The target is a permease from Streptomycetaceae, or possibly one domain of it: MEDPGPRAVYLLFSEPTRPFGDDPTLDFLVKARGQWVAIETLVRTWDGDGLDTFLSSLAEDFRGWEGSRAWRSLERDLTLSAEHRPGGYVQVTWGIHDRPPSEEWHFETTTVHAAGEEMRNLAAEFRTFLTSTVE

The starting binder is a nanobody, numbered sequentially along its chain rather than by an antibody scheme: QVQLVESGGALVQPGGSLRLSCAASGFAVKDYISRWYRQAPGKEREWVAGMPPDPSRASYEDSVKGRFTISRDDARNTVYLQMNSLKPEDTAVYYCNVDMGDQYWGQGTQVTVSS

This is the structural model for those sequences.
Amino acid sequence: MEDPGPRAVYLLFSEPTRPFGDDPTLDFLVKARGQWVAIETLVRTWDGDGLDTFLSSLAEDFRGWEGSRAWRSLERDLTLSAEHRPGGYVQVTWGIHDRPPSEEWHFETTTVHAAGEEMRNLAAEFRTFLTSTVE
Amino acid sequence: QVQLVESGGALVQPGGSLRLSCAASGFAVKDYISRWYRQAPGKEREWVAGMPPDPSRASYEDSVKGRFTISRDDARNTVYLQMNSLKPEDTAVYYCNVDMGDQYWGQGTQVTVSS
């Protein structure tokens, strides 16, 4: 996720790992950073939970869709909600959640992307990220 | 509080079958990743099978594919490992693991495949 500016809240995705070797479990870190925000959590997925294909599907539907489309990680540590807006933009709301069973807090931030190329670039970045595990 | 108890390990002849059980208490196992590991004497613990909440996405180590099946009974809060066509190299202590952020392990059950 690219930094939109020094006063914005930005998301950093890093350290994709397979902590159990042969097992499909794929972990990565997500950080939300800004002047007044510092959140870091581990996201656990089963082979990425199709995050890259979810984003690709949004890019393919550049003409738009009704309502919101949702994705979540296996344990709900990370959620996405996407809406197509007039003027050819996709609004993506990223949720970072306290892991079950406690679920005492969550944080949300929103990014806006041009429906075509910017969404395709985002999808491609995540495909690359999810396949670039650190041993 | 959180507890996993394996059972079903036995001495069996090559070609035989066993079903291992992992009874869970203190949480609903269906909401988490369940795994089976095994450890043979003098070897490191190795992953055998795993199952996320969606059981159709279960996955297996190559040497057990087609012979072992992981499954779950939500009403009994129990994870199973059905082991068919057992071989001497399957001899090990088998451990149940559930991933709730922290890792929870049972005490293990011994499977011995010997003529």
């Amino acid at each position: 996720m690219e930094d939109p500016g020094p006063r914005a809240v930005y998301l950093l995705f890093s350290e994709p790992t397979r902590p159990f070797g042969d097992d499909p479990t794929l972990d990565f870190l997500v950080k939300a950073r800004g002047q007044w925000v510092a959140i870091e959590t581990l996201v656990r997925t089963w082979d990425g939970d199709g995050l890259d294909t979810f984003l690709s599907s949004l890019a393919e539907d550049f003409r738009g869709w009704e309502g919101s489309r949702a994705w979540r990680s296996l344990e709900r540590d990370l959620t996405l909600s996407a809406e197509h807006r007039p003027g050819g933009y996709v609004q993506v709301t990223w949720g970072i959640h306290d892991r079950p069973p406690s679920e005492e807090w969550h944080f949300e931030t929103t990014t806006v992307h041009a429906a075509g190329e910017e969404m395709r670039n985002l999808a491609a970045e995540f495909r690359t990220f999810l396949t670039s595990t650190v041993e | 509080q959180v507890q996993l108890v394996e059972s079903g390990g036995a001495l069996v002849q090559p070609g035989g079958s066993l079903r291992l059980s992992c009874a869970a208490s203190g949480f609903a196992v269906k909401d988490y990743i369940s795994r089976w590991y095994r450890q043979a004497p003098g070897k490191e613990r190795e992953w055998v099978a795993g199952m996320p909440p969606d059981p159709s996405r279960a996955s297996y180590e190559d040497s057990v594919k087609g012979r072992f099946t992981i499954s779950r009974d939500d009403a009994r809060n129990t994870v199973y490992l059905q082991m068919n066509s057992l071989k001497p190299e399957d001899t090990a202590v088998y451990y149940c693991n559930v991933d709730m952020g922290d890792q929870y392990w049972g005490q293990g059950t011994q499977v011995t495949v010997s003529s």

The site on the target takes in Thr25, Arg44, Trp46 and Arg72 on strands, with Phe20, Asp23, Pro24, Leu74, Glu75, Arg76, Pro100 and Pro101 in loops. It mixes aromatic and aliphatic surface with charges of both signs. The starting nanobody meets it with all three CDRs and the framework residue Trp47. Every structure and outcome here is a model's prediction of the interface, not a laboratory measurement.

The first trial is p.Gly50Pro/p.Met51Phe: predicted binding deteriorates versus the running best, which is the starting design. Both CDR2 residues originally just graze the target's Trp46, and the variant cannot be placed reliably on the target. Proline restricts the backbone and phenylalanine adds a rigid ring, so either might disturb the base of the loop. Neither edit is kept.

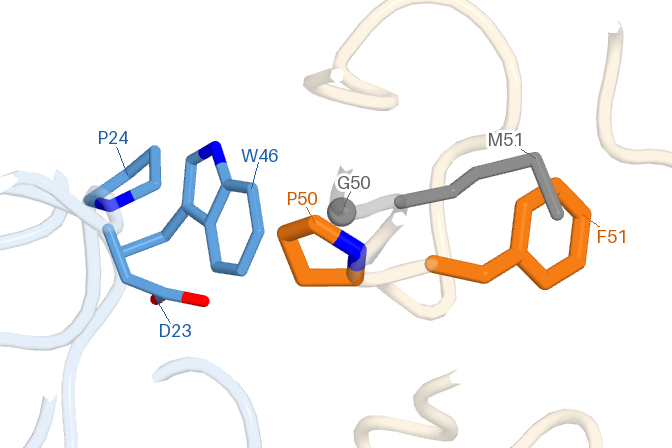
The p.Gly50Pro/p.Met51Phe edits near target Asp23, Pro24 and Trp46, with old side chains in gray, new ones in orange and target residues in blue. Only one of the repeated predictions is pictured each time, with dashes for its possible hydrogen bonds; the text goes by what most predictions agree on, which may be fewer bonds.

Next, a single change is made to the binder: p.Gly50Leu. The predicted outcome for binding is a decline. Leucine might have turned the glancing contact with target Trp46 into hydrophobic packing, but the model finds no trustworthy pose. Since leucine lacks proline's backbone constraint, a shortage of room is a plausible common explanation. Gly50 stays.

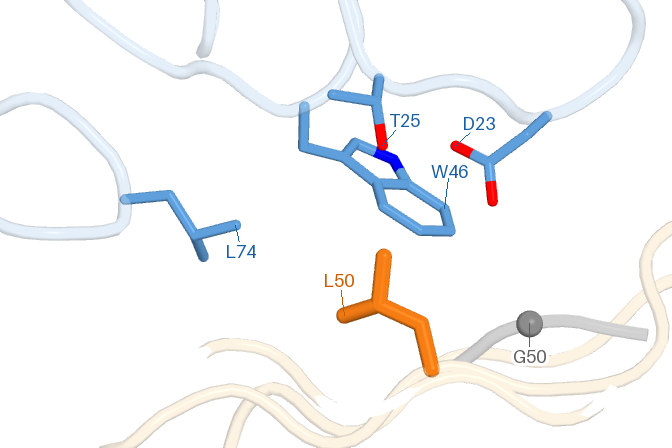
The p.Gly50Leu edit with target Asp23, Thr25, Trp46 and Leu74.

In the p.Ile33Leu variant, the modelled bond with the target is much stronger than in the running best. Ile33, in CDR1, lies against target Arg44, Trp46 and Leu74. Leucine keeps the hydrophobic partners and lets go of Arg44, while the binder's Arg35 is no longer close to that like charge. Moving the side-chain branch outward may let this surface settle with less repulsion. This design becomes the running best.

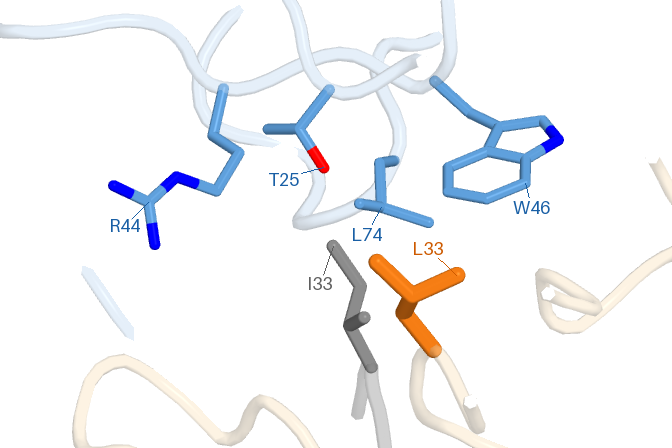
The p.Ile33Leu edit with target Thr25, Arg44, Trp46 and Leu74.

Model output for p.Ser59Ile: improved binding to the target. In the running best, this CDR2 serine touches only target Trp46, whereas isoleucine reaches Pro24, Trp46 and Asp47. The binder's framework Tyr37 also gains a hydrogen bond to target Asp23. A larger, nonpolar side chain probably suits the proline and indole rings better than a small hydroxyl does. Ile59 is carried forward.

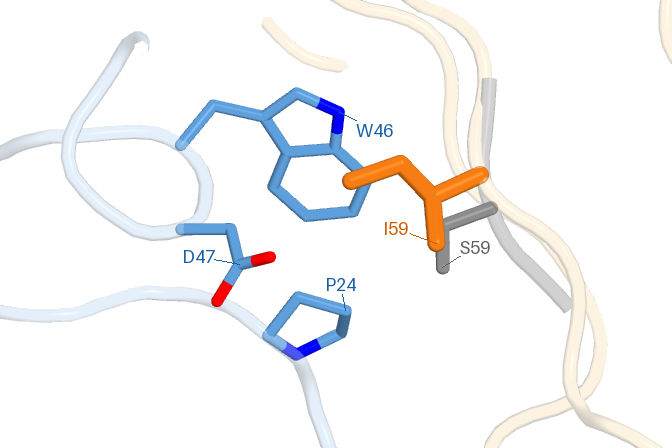
The p.Ser59Ile edit with target Pro24, Trp46 and Asp47.

Given p.Leu33Ile/p.Arg57Lys, the model would expect binding that is greatly diminished. Beforehand, Leu33 rests on target Trp46 and Leu74, while Arg57 in CDR2 makes a backbone hydrogen bond to target Trp46 and a salt bridge to Asp49. Afterward there is no dependable pose. Undoing the earlier gain at position 33 may contribute, and lysine keeps arginine's charge without its broad hydrogen-bonding head, but the two effects cannot be separated. Both edits are dropped.

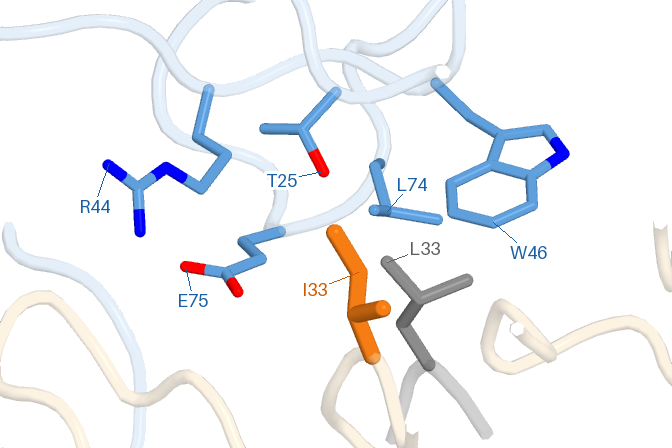
The p.Leu33Ile edit with target Thr25, Arg44, Trp46, Leu74 and Glu75.

With p.Leu33Val, predicted binding deteriorates sharply versus the running best. Valine still touches target Trp46 and Leu74, though the hydrogen bond from binder Tyr37 to target Asp23 disappears. The smaller side chain may fill the space less well, but the contacts hardly account for so large a fall. Leu33 is retained.

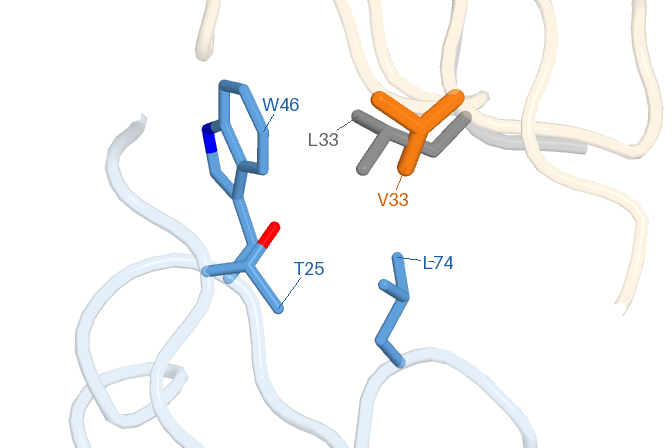
The p.Leu33Val edit with target Thr25, Trp46 and Leu74.

The binder then receives p.Gly50Trp, and the computed outcome for binding is a steep decline. Glycine's faint contact with target Trp46 gives way to a complex the model cannot settle. Proline, leucine and tryptophan differ greatly in chemistry, yet all add bulk, which suggests that position 50 has little space for it. The edit is discarded.

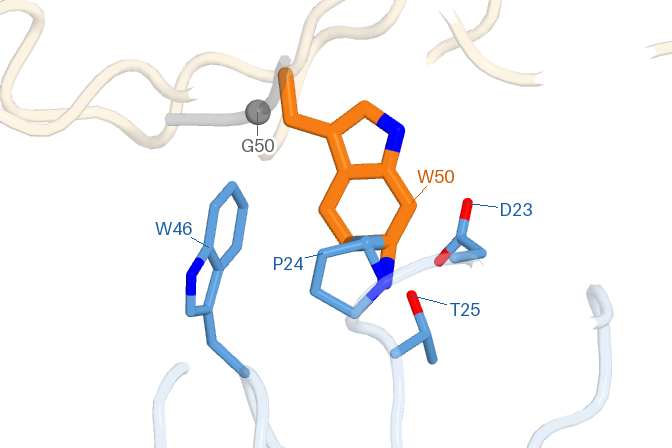
The p.Gly50Trp edit with target Asp23, Pro24, Thr25 and Trp46.

In the p.Pro52Gly variant, the bond with the target is predicted to be stronger than in the running best. Pro52, in CDR2, leans on target Trp46, while glycine only brushes Trp46 and Leu74. The gains lie in CDR1, where Asp31 reaches target Pro101 and Leu33 adds target Arg44 and Glu75. Meanwhile, packing is lost between binder Arg35 and target Asp23, binder Trp47 and target Asp22, and binder Arg57 and target Asp49. Removing the ring seems to let the nanobody reseat itself, so giving up a local contact can benefit the whole interface. Gly52 is carried forward.

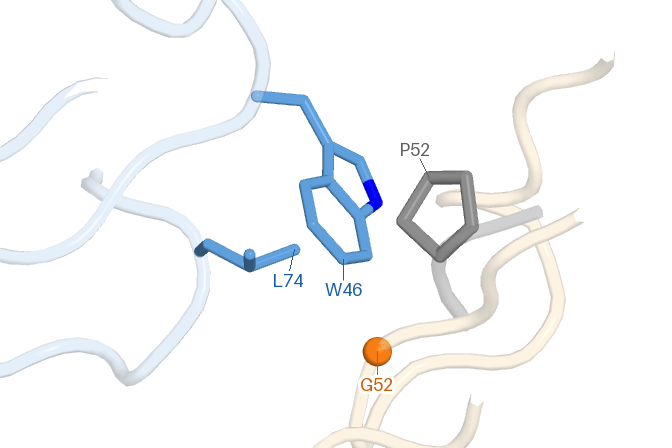
The p.Pro52Gly edit with target Trp46 and Leu74.

Model output for p.Asp54Glu: severely impaired binding to the target. Asp54, in CDR2, forms a salt bridge with target Arg72. Glutamate loses it and merely skims target Arg76, and binder Arg57 loses both its backbone hydrogen bond to target Trp46 and its contact with Leu74. The charge is unchanged, so the extra methylene probably spoils the geometry of the ion pair and shifts the loop. Asp54 stays.

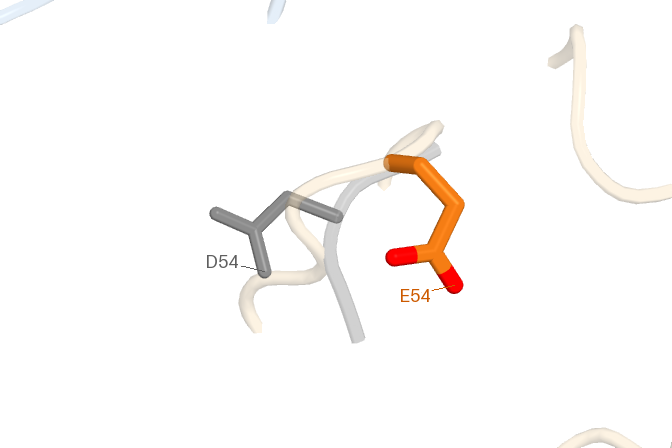
The p.Asp54Glu edit, with the old binder laid onto the new pose and no target residue near enough to be drawn.

Given p.Arg35Ser, the model would expect much diminished binding. In the running best, this CDR1 arginine lies against target Phe20 and Trp46, forms a salt bridge with Asp23 and hydrogen-bonds to Thr25. It also sits near target Arg44 again. Serine would remove that repulsion, but it has neither the reach nor the charge to replace the favorable interactions, and no credible pose emerges. Arg35 is kept.

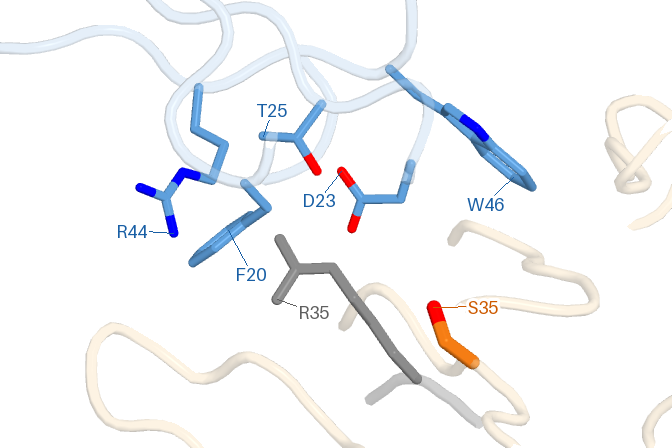
The p.Arg35Ser edit with target Phe20, Asp23, Thr25, Arg44 and Trp46.

For p.Gly52Ile/p.Asp99Ser, predicted binding deteriorates markedly versus the running best. Gly52 is in light contact with target Trp46 and Leu74, and Asp99 in CDR3 makes a salt bridge with target Arg44. The variant has no reliable placement. One edit restores bulk where removing it helped and the other deletes an ion pair, so either or both could be responsible. Neither is carried forward.

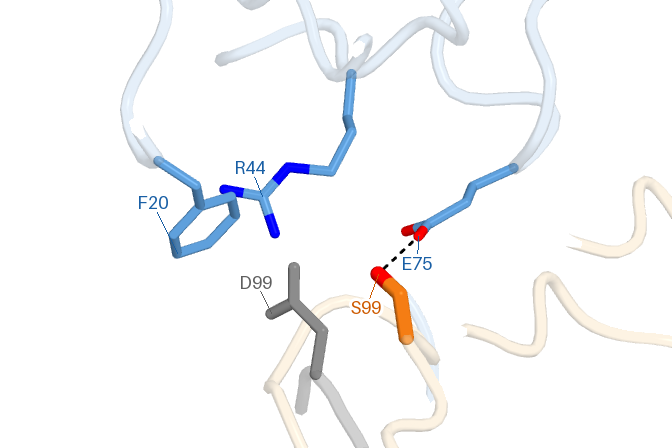
The p.Asp99Ser edit with target Phe20, Arg44 and Glu75.

Two changes are next made in CDR2: p.Arg57His/p.Ile59Glu. The expected outcome for binding is a large decline. By now Arg57 has its backbone hydrogen bond to target Trp46, a salt bridge with Asp49, a contact with Leu74 and a hydrogen bond to the backbone of Arg72, whose positive charge is close by. Histidine keeps only Leu74. Glu59 still touches target Trp46 but loses Pro24.

Elsewhere, binder Asp31 gains target Pro100 and binder Pro53 gains target Glu75, while binder Leu33 leaves target Arg44 and Glu75 and binder Arg35 leaves target Trp46. A carboxylate in a nonpolar spot and the lost backbone bond are both plausible costs, though neither edit is tested alone. Both are dropped.

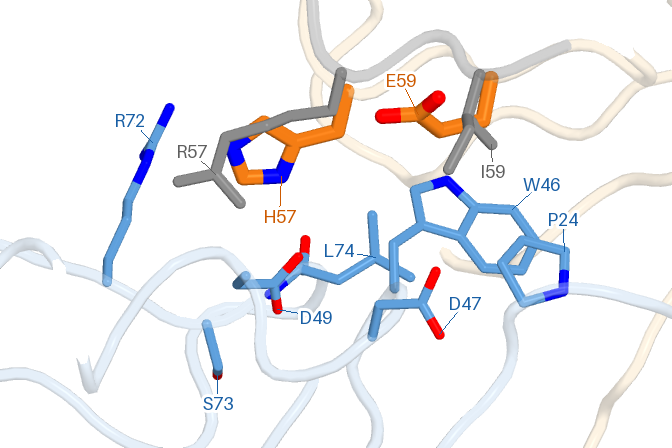
The p.Arg57His/p.Ile59Glu edits with target Pro24, Trp46, Asp49, Arg72 and Leu74.

In the p.Leu33Ile/p.Arg57Thr variant, the computed bond with the target is stronger than in the running best. Ile33 keeps leucine's contacts with target Arg44, Leu74 and Glu75 and adds Trp46. Thr57 gives up the Asp49 salt bridge and the bond to the Arg72 backbone, but it escapes the like-charge pairing with Arg72 and retains both the backbone bond to Trp46 and the Leu74 contact. In CDR1, Asp31 gains target Pro100 and Tyr32 gains target Pro101.

Isoleucine fared much worse than leucine at position 33 earlier, so the preference may depend on the surroundings, which now include Gly52 and Thr57. Neither edit can be credited alone, and both enter the running best.

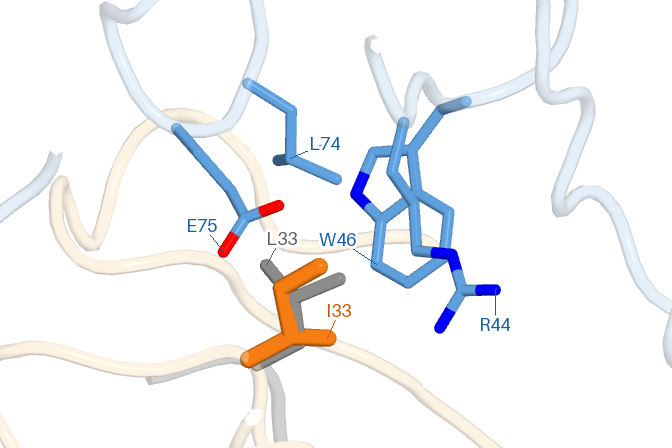
The p.Leu33Ile edit with target Arg44, Trp46, Leu74 and Glu75.

Model output for p.Asp99Gly: heavily impaired binding to the target. The salt bridge with target Arg44 dwindles to a marginal contact, and binder Tyr32 comes away from target Pro101. This trial isolates position 99 and agrees with the earlier pair that put serine there. The carboxylate probably matters all the more because it can offset Arg44's charge near the binder's Arg35. Asp99 stays.

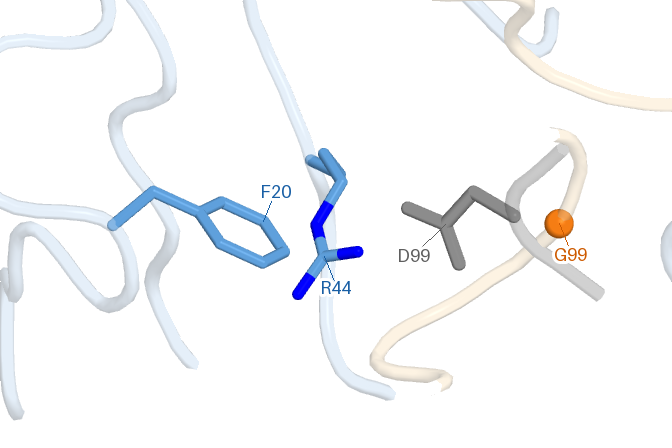
The p.Asp99Gly edit with target Phe20 and Arg44.

Given p.Tyr32Ile/p.Gly52Tyr, the model would expect binding that is far weaker. Tyr32 had rested on target Pro101, with Gly52 just reaching target Trp46 and Leu74, and the variant yields no convincing pose. Crowding at position 52 would fit the results with proline and isoleucine, but losing an aromatic ring against a proline could also hurt. Both edits are set aside.

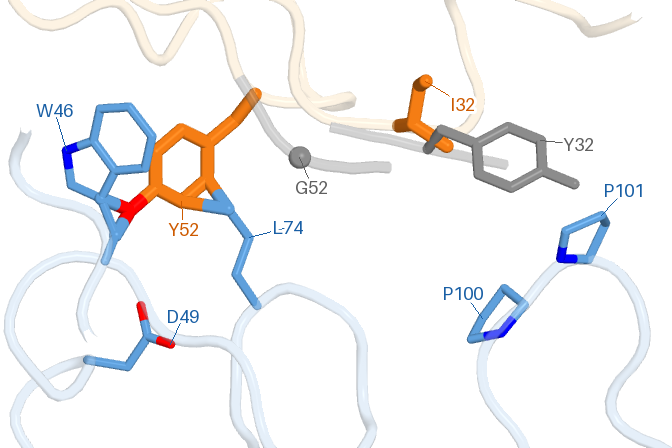
The p.Tyr32Ile/p.Gly52Tyr edits with target Trp46, Asp49, Leu74, Pro100 and Pro101.

With p.Arg35Thr, predicted binding deteriorates steeply versus the running best. As with serine, the model cannot place the binder with confidence. Threonine's extra methyl group is presumably no substitute for a long cationic side chain that engages target Phe20, Asp23, Thr25 and Trp46 together. Arg35 is retained.

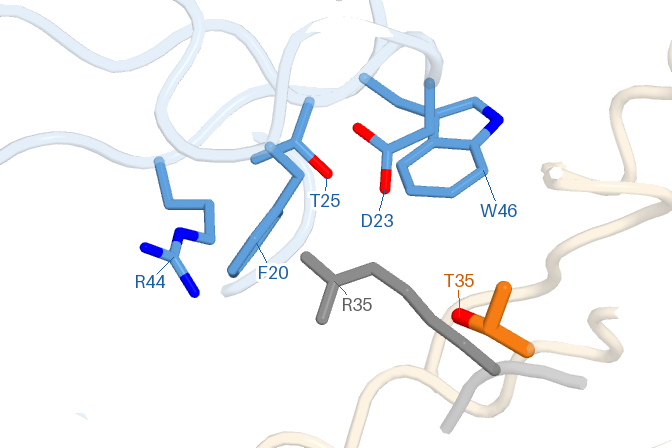
The p.Arg35Thr edit with target Phe20, Asp23, Thr25, Arg44 and Trp46.

The best design overall comes from the p.Leu33Ile/p.Arg57Thr trial. Position 33 is back to its starting residue, so the net change is p.Pro52Gly/p.Arg57Thr/p.Ser59Ile, all in CDR2. Its interface is modelled with confidence, and its predicted binding is far better than that of the start.

The final sequence is: QVQLVESGGALVQPGGSLRLSCAASGFAVKDYISRWYRQAPGKEREWVAGMGPDPSTAIYEDSVKGRFTISRDDARNTVYLQMNSLKPEDTAVYYCNVDMGDQYWGQGTQVTVSS

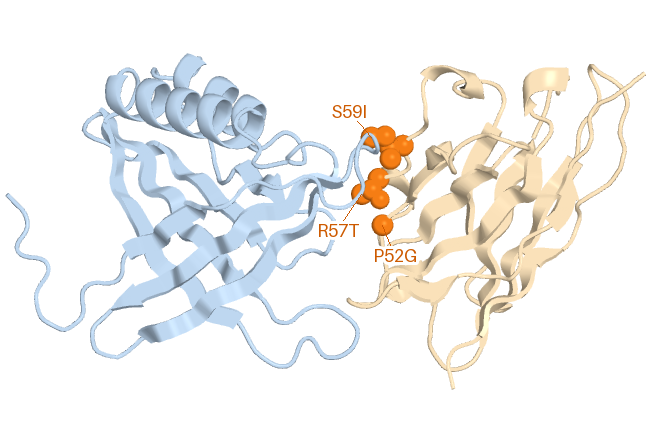
The whole final complex, with the target in pale blue, the binder in pale orange and the side chains that differ from the start as orange spheres.

For this target, the predictions favor a binder that covers the hydrophobic surface around Trp46 and Leu74 and pairs the surrounding charges precisely. The charged anchors are binder Arg35 facing target Asp23 and Thr25, binder Asp54 facing target Arg72, and binder Asp99 facing target Arg44. The packing calls for leucine or isoleucine at binder position 33, depending on its neighbors, and isoleucine at 59 against target Pro24 and Trp46. Position 57 can do without a positive charge: threonine, alongside Ile33, serves while preserving the backbone bond to target Trp46. Around the edges, binder Asp31 and Tyr32 meet the target's Pro100–Pro101 loop, binder Tyr37 and Trp47 meet target Asp23, and binder Gln103 meets target Phe20.

The predictions also favor glycine at binder positions 50 and 52, and they argue against bulk there, valine at 33, a longer acid at 54, and small neutral residues at 35 or 99. Lysine or histidine at 57, glutamate at 59 and isoleucine at 32 are suspect too, though each appears only alongside another edit.